Mutating a minibinder against a Streptomyces decarboxylase

Our target is 2-oxo-4-hydroxy-4-carboxy-5-ureidoimidazoline decarboxylase from Streptomyces.

The target sequence: MARFNALSPEAAQAALMQCCGSRRWAHRVSTHRPYPDLGTLIAAADEASYDLSQADLTEALAAECSEELGHGASYAALLALDAAHAEYERKFGHAFVICLDGHPPEERVAHLLAAIRRRMGHEEDEERSISADELRRVAQARLCDLTHWLTSADGLSGAETGLFAPVG

The starting binder: SIDEDFEKIKEMIESGADEDEIREYAEEFLENMSPEELFNYMFDLIFFVVKNPELEDISEELLEIIIERIQEAAEEKSRRKRRR

The two are predicted to dock like this:
Amino acid sequence: MARFNALSPEAAQAALMQCCGSRRWAHRVSTHRPYPDLGTLIAAADEASYDLSQADLTEALAAECSEELGHGASYAALLALDAAHAEYERKFGHAFVICLDGHPPEERVAHLLAAIRRRMGHEEDEERSISADELRRVAQARLCDLTHWLTSADGLSGAETGLFAPVG
Amino acid sequence: SIDEDFEKIKEMIESGADEDEIREYAEEFLENMSPEELFNYMFDLIFFVVKNPELEDISEELLEIIIERIQEAAEEKSRRKRRR
């Protein structure tokens, strides 16, 4: 927590935008520092998520990419998912957002396909509400990862860039 | 149902039907599906292939037909909205 609280306003804004692509969300979470613990930070982030306007939510959703299948996906599943993502984005106007936390990699293919199939049948308002909730959960998970990454990257070496999404 | 459709496709293969004949049959049974039905059939097909991996090649060809029809329906809907 100390490392997160000590970030400059500019560094905090940039890091928080990686968690949720709403400038107002990131600003609000940043300006309410310092936080005494992770639980308090998460509570503030949730409150900021519930306070998003429709324009803020549109901004945040536009920053998202539809979730890709990585592990164990057949070519047919990748083809279908690509087509489903395209159709979902055409119908709803934004990426398909889903939090996959709690699912091991080998279960994610079936879960993702089942979820997009089910959610494609929703009315626009219902799906927008579900997308906001999924985005809140994704932002929460990313924020947890960010704080753990900052603690682990305590500046011994290579303390730059690629905050919570190191590829390797 | 996907089971009935693939039972017929299997019979056609055993009788020596080529890819064009199978494609024509697939287009016939897909042509009466709404966009929503096509979308759902696409998922039924993916889960069907998991259980029937020997049908992967034909299933990929059928999937391409389904995707084309979904895209055609989406383009037609966009044209109607643009006329406004």

Every structure and every verdict on binding here is a computed prediction, with no measurement behind it.

We begin with phenylalanine in place of Ile67, in the binder's fourth helix, where the isoleucine rests against the target's Leu79 and Ala83. The mutant is far inferior by the score, and the starting design remains the incumbent. No reliable bound arrangement emerges, so we have no new contacts to inspect. Probably the two helices sit too close here to admit a rigid aromatic ring.

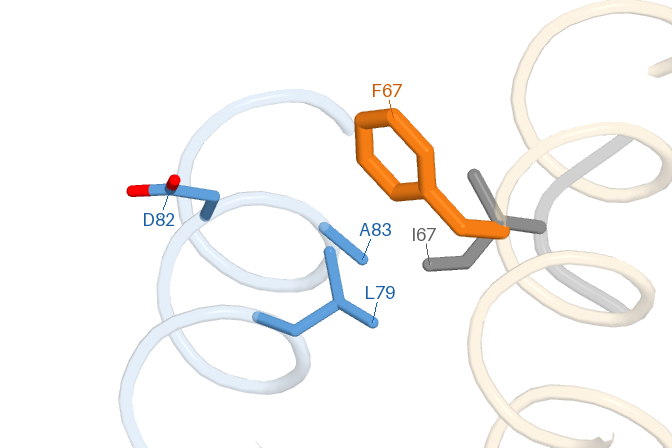
Phenylalanine in place of binder Ile67 near target Leu79, Asp82 and Ala83, with the old side chain gray, the new one orange and target residues blue. The close-ups each come from a single predicted structure, whose polar contacts are dashed; the text goes by what most predictions agree on, which may be fewer bonds.

Now take two mutations in that same helix, valine in place of Glu60 and glutamate in place of Lys77. Glu60 lies against the target's Tyr75, while Lys77 has no lasting contact. By the score this mutant is superior, and it becomes the incumbent. Val60 keeps Tyr75 and adds the target's Ala76 and Leu79, a nonpolar patch that plausibly suits valine better than a charged group. Glu77 only grazes the target's Arg90, though the opposite charges may help. Since the mutations arrive together, we cannot credit either alone.

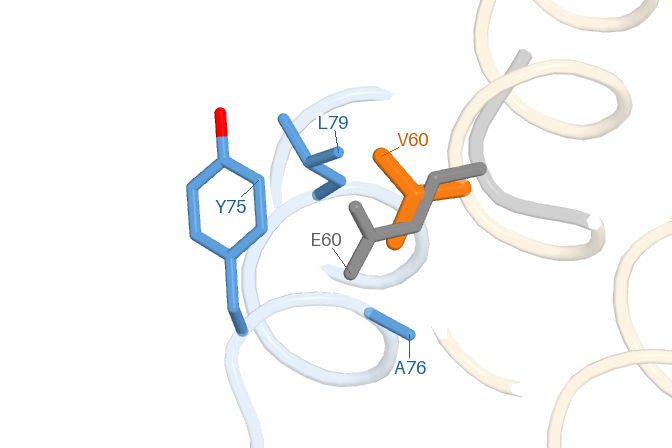
Valine in place of binder Glu60, with target Tyr75, Ala76 and Leu79.

In the binder's third helix, we try isoleucine in place of Phe43 and lysine in place of Ile46. Phe43 leans on the target's Leu113, Ile116 and Arg117, and Ile46 on its Ala76, Ala77 and Ala80. The result is far inferior by the score, and both mutations are dropped. The complex cannot be modelled with confidence. Losing the ring may leave a hollow, and lysine brings a charge among methyl groups, so either could be responsible.

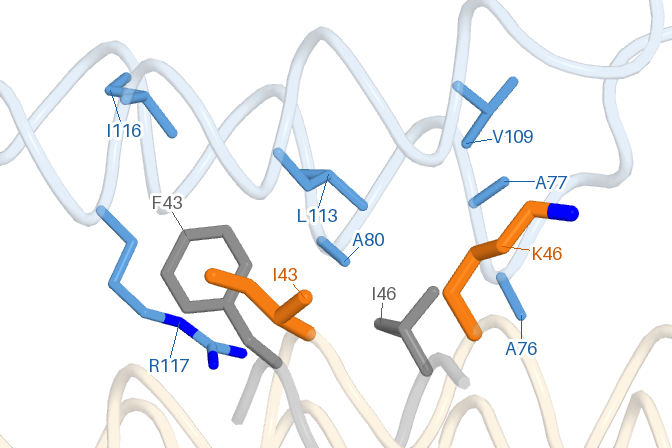
Lysine in place of binder Ile46 and isoleucine in place of Phe43, with target Ala76, Ala77, Ala80, Val109, Leu113, Ile116 and Arg117.

Next comes tryptophan in place of the binder's Ile67, which in the incumbent touches the target's Ala83. This mutant is far inferior by the score, so isoleucine stays. Again there is no trustworthy model of the bound state. With two aromatic residues faring alike, the likely lesson is that this position has little room to spare, however hydrophobic the newcomer.

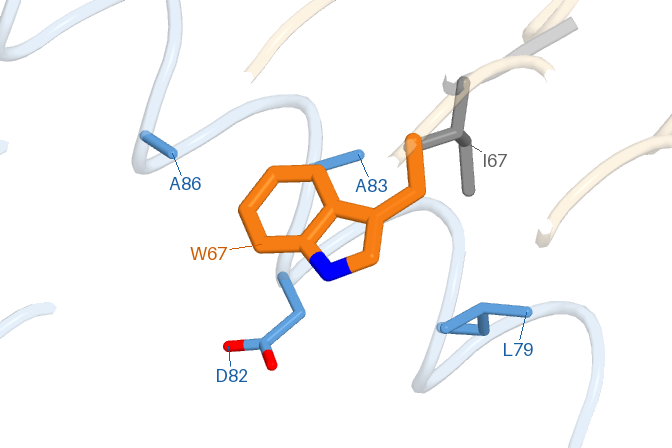
Tryptophan in place of binder Ile67, with target Leu79, Asp82, Ala83 and Ala86.

Consider tyrosine in place of Pro35, early in the binder's third helix, where the proline makes no regular contact with the target. Here we get a mutant that is superior by the score, and it takes over as incumbent. Tyr35 lies against the target's Glu87 and forms a hydrogen bond to it. Tyrosine probably suits this spot because it has the reach that proline lacks, offering a ring for the glutamate's carbon chain and a hydroxyl for its carboxylate.

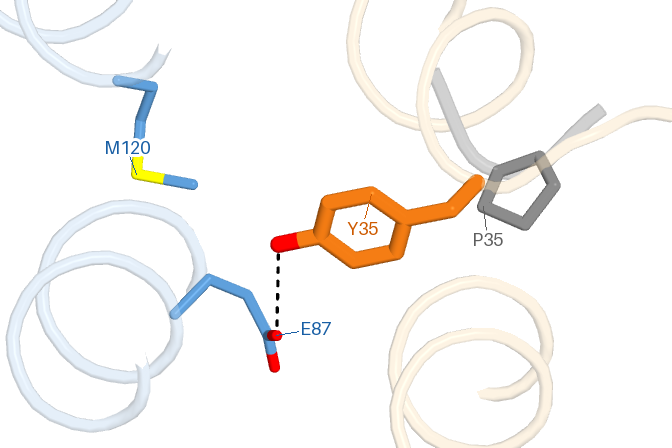
Tyrosine in place of binder Pro35, with target Glu87 and Met120.

Further along that helix, we have aspartate in place of Asn40 and glutamate in place of Asp44. Both original residues engage the target's Arg117, Asn40 through a hydrogen bond and Asp44 through a salt bridge. The mutant is level with the incumbent by the score and is not adopted. Both new residues form salt bridges to Arg117. Perhaps an arginine that already has an acidic partner gains little from another.

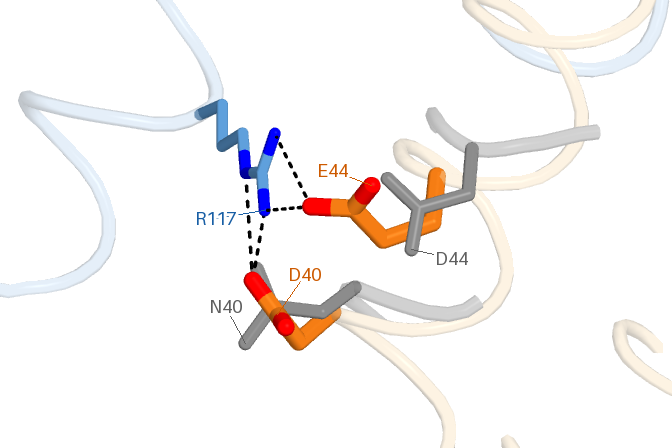
Aspartate in place of binder Asn40 and glutamate in place of Asp44, with target Arg117.

We return to the fourth helix for phenylalanine in place of Val60, which in this model meets the target's Tyr75 and Ala76. By the score the mutant is inferior, and we keep valine. Phe60 holds on to Tyr75 but loses Ala76. Like the original glutamate, then, it touches only the tyrosine, which suggests that a compact nonpolar side chain settles into this patch more readily than a longer one.

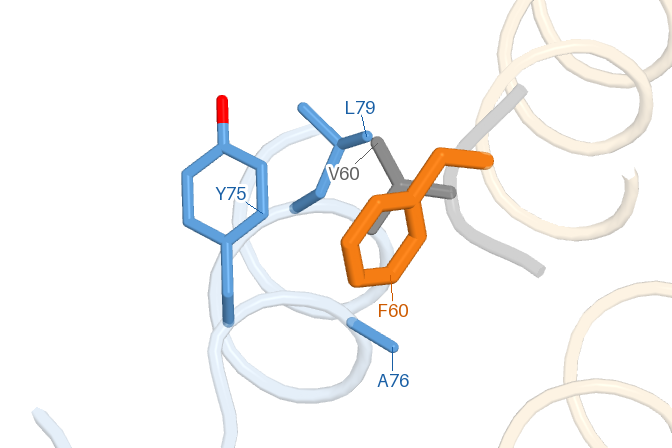
Phenylalanine in place of binder Val60, with target Tyr75, Ala76 and Leu79.

Nearby is aspartate in place of the binder's Glu56. The glutamate sits against the target's Ser74 and hydrogen-bonds to the backbone of Tyr75 and Ala76, where a target helix begins. By the score, little changes, and Glu56 stays. The shorter aspartate gives up those backbone bonds and makes one to Ser74. Helix starts, with their exposed amide groups, generally welcome acids, and one polar arrangement may simply substitute for the other.

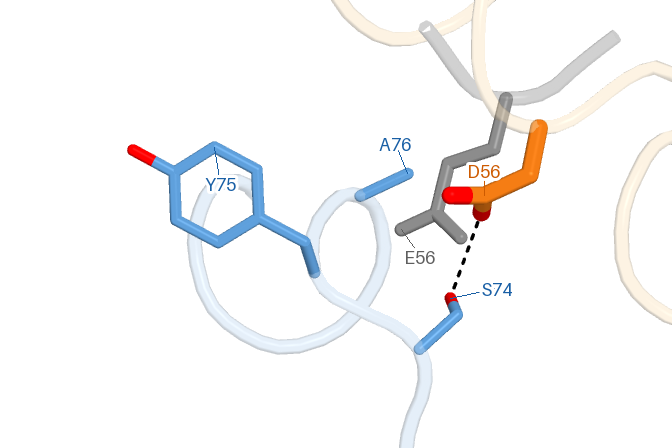
Aspartate in place of binder Glu56, with target Ser74, Tyr75 and Ala76.

What about methionine in place of Val50? This valine, in the binder's third helix, has no consistent partner on the target. The mutant proves superior by the score and is our new incumbent. Met50 reaches the target's Val109 and Ala110. Its long, flexible side chain seems to bridge a gap that valine cannot, extending the hydrophobic interface.

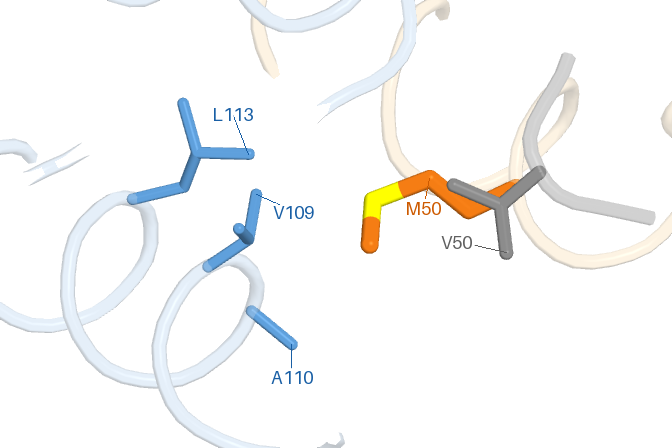
Methionine in place of binder Val50, with target Val109, Ala110 and Leu113.

Now we pair leucine in place of Ala26, in the binder's second helix, with aspartate in place of Ser78, in its fourth. Neither original residue is in steady contact with the target. The pair comes out about even by the score, and neither is retained. Leu26 stays clear of the target, while Asp78 forms a salt bridge with the target's Arg90. That bridge may be worth little at the edge of the interface, where water competes for both charges.

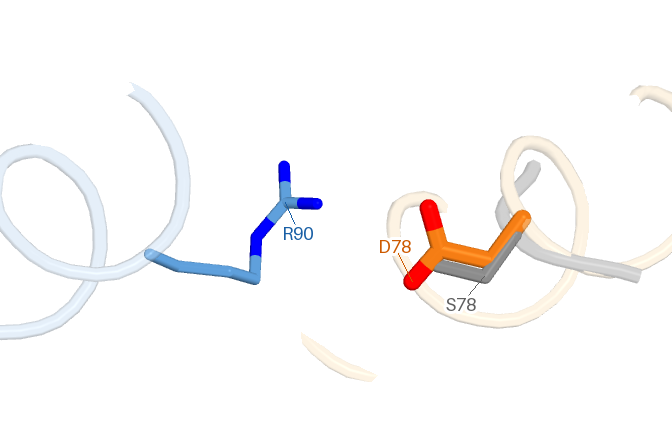
Aspartate in place of binder Ser78, with target Arg90.

Then there is valine in place of Ile70, a fourth-helix residue lying against the target's Glu87. The mutant is comparable by the score, so the incumbent stands. Val70 still touches Glu87. Elsewhere, binder Leu63 picks up target Leu79, and binder Met42 loses target Ala80. Isoleucine's extra carbon appears dispensable here.

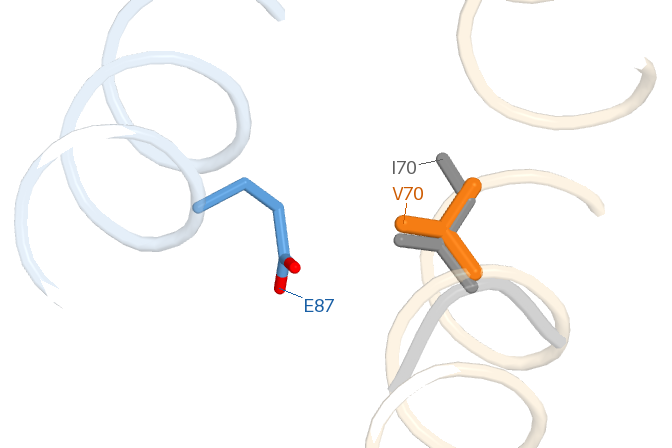
Valine in place of binder Ile70, with target Glu87.

Here is aspartate in place of the binder's Ser78 by itself, again replacing a serine with no lasting contact. By the score it is roughly a tie, and serine remains. The salt bridge to the target's Arg90 reappears, so it is unlikely that Leu26 was masking a benefit. A new contact need not mean stronger predicted binding.

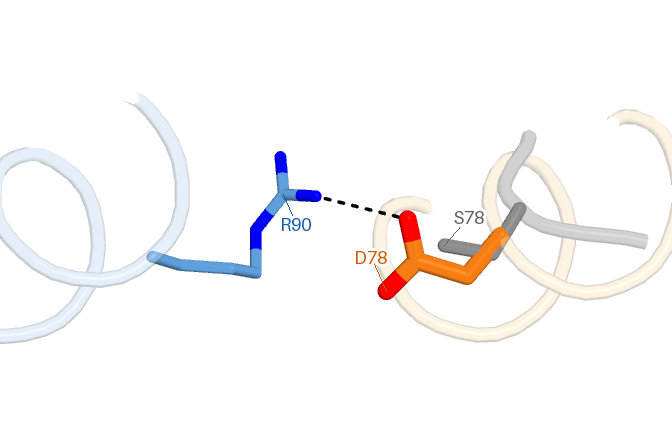
The single mutation, aspartate in place of binder Ser78, with target Arg90.

We move to valine in place of Ile46, in the third helix, where isoleucine now touches the target's Ala76, Ala77, Ala80 and Leu113. The mutant is essentially unchanged by the score and is set aside. Val46 keeps Ala77 and Ala80 but lets go of the others. Meanwhile binder Phe39 gains target Ala84, and binder Met42 loses target Ala83. Valine is still branched and nonpolar, and small adjustments around it may make up for its size.

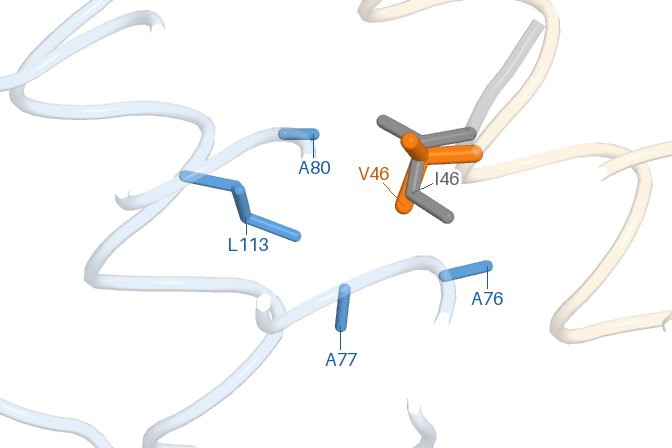
Valine in place of binder Ile46, with target Ala76, Ala77, Ala80 and Leu113.

Take valine in place of Ile46 together with glycine in place of Asn32. The isoleucine has those same target partners, while Asn32, in a binder loop, has none. Neither superior nor inferior by the score, this mutant leaves the incumbent in place. Gly32 makes no steady contact, and Val46 again keeps Ala77 and Ala80. The neighboring shifts recur, and binder Leu63 also gains target Leu79. The loop mutation seems to matter little, presumably because it is off the interface.

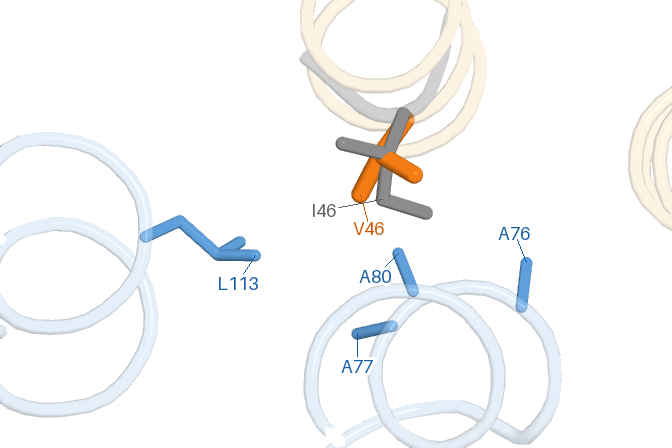
Valine in place of binder Ile46, from the mutant that also carries Gly32, with target Ala76, Ala77, Ala80 and Leu113.

Another pairing joins valine in place of Ile46 with arginine in place of Gln71. Ile46 contacts the target's alanines and Leu113 as before, and Gln71, in the fourth helix, just brushes the target's Glu87. The outcome is about level by the score, and we adopt neither. Val46 holds Ala77, Ala80 and this time Leu113. Binder Phe39, Val49 and Leu63 gain target Ala84, Ala76 and Leu79 respectively, while binder Met42 loses Ala83 and Phe43 loses Ala84. Arg71 only skims the target's Asp82 and Glu87, probably too loosely for its charge to count.

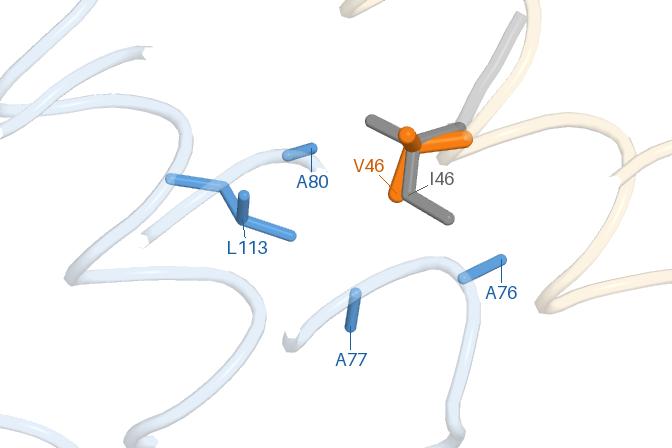
Valine in place of binder Ile46, from the mutant that also carries Arg71, with target Ala76, Ala77, Ala80 and Leu113.

The best design overall therefore carries tyrosine in place of Pro35, methionine in place of Val50, valine in place of Glu60 and glutamate in place of Lys77. It is far superior to the start by the score, and its interface is predicted with confidence.

Its sequence: SIDEDFEKIKEMIESGADEDEIREYAEEFLENMSYEELFNYMFDLIFFVMKNPELEDISVELLEIIIERIQEAAEEESRRKRRR

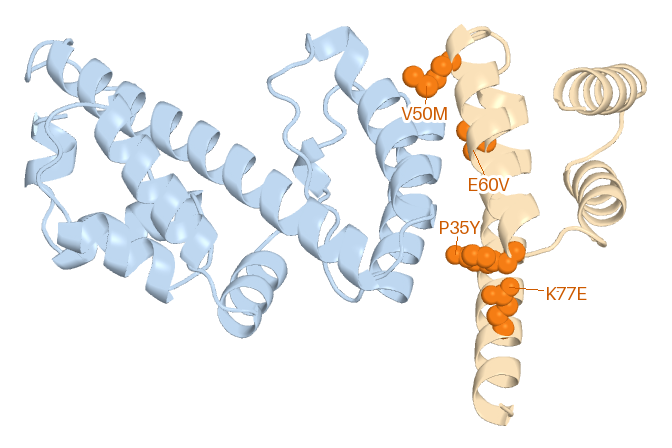
The whole final complex, with the target pale blue, the binder pale orange and side chains that differ from the start as orange spheres.

So what does this target want? The predictions favor a hydrophobic face, built from the binder's third and fourth helices, laid across two target helices. Binder Met42, Ile46, Val60, Leu63 and Ile67 supply aliphatic side chains for the alanine-rich stretch from target Tyr75 to Ala84. Binder Phe39, Phe43 and Phe47 supply rings toward the target helix running from Val109 to Met120, and Met50 supplies the reach to target Val109 and Ala110. Valine is tolerated at binder positions 46 and 70.

Around that core, the predictions favor tyrosine at binder position 35 for target Glu87, a hydrogen-bonding residue at 40 and an acid at 44 for target Arg117, and an acid at 56 near target Ser74. Extra charges at the rim bring no clear gain on their own. The predictions argue against phenylalanine at 60, and strongly against either phenylalanine or tryptophan at 67, or removing the ring at 43 while putting lysine at 46.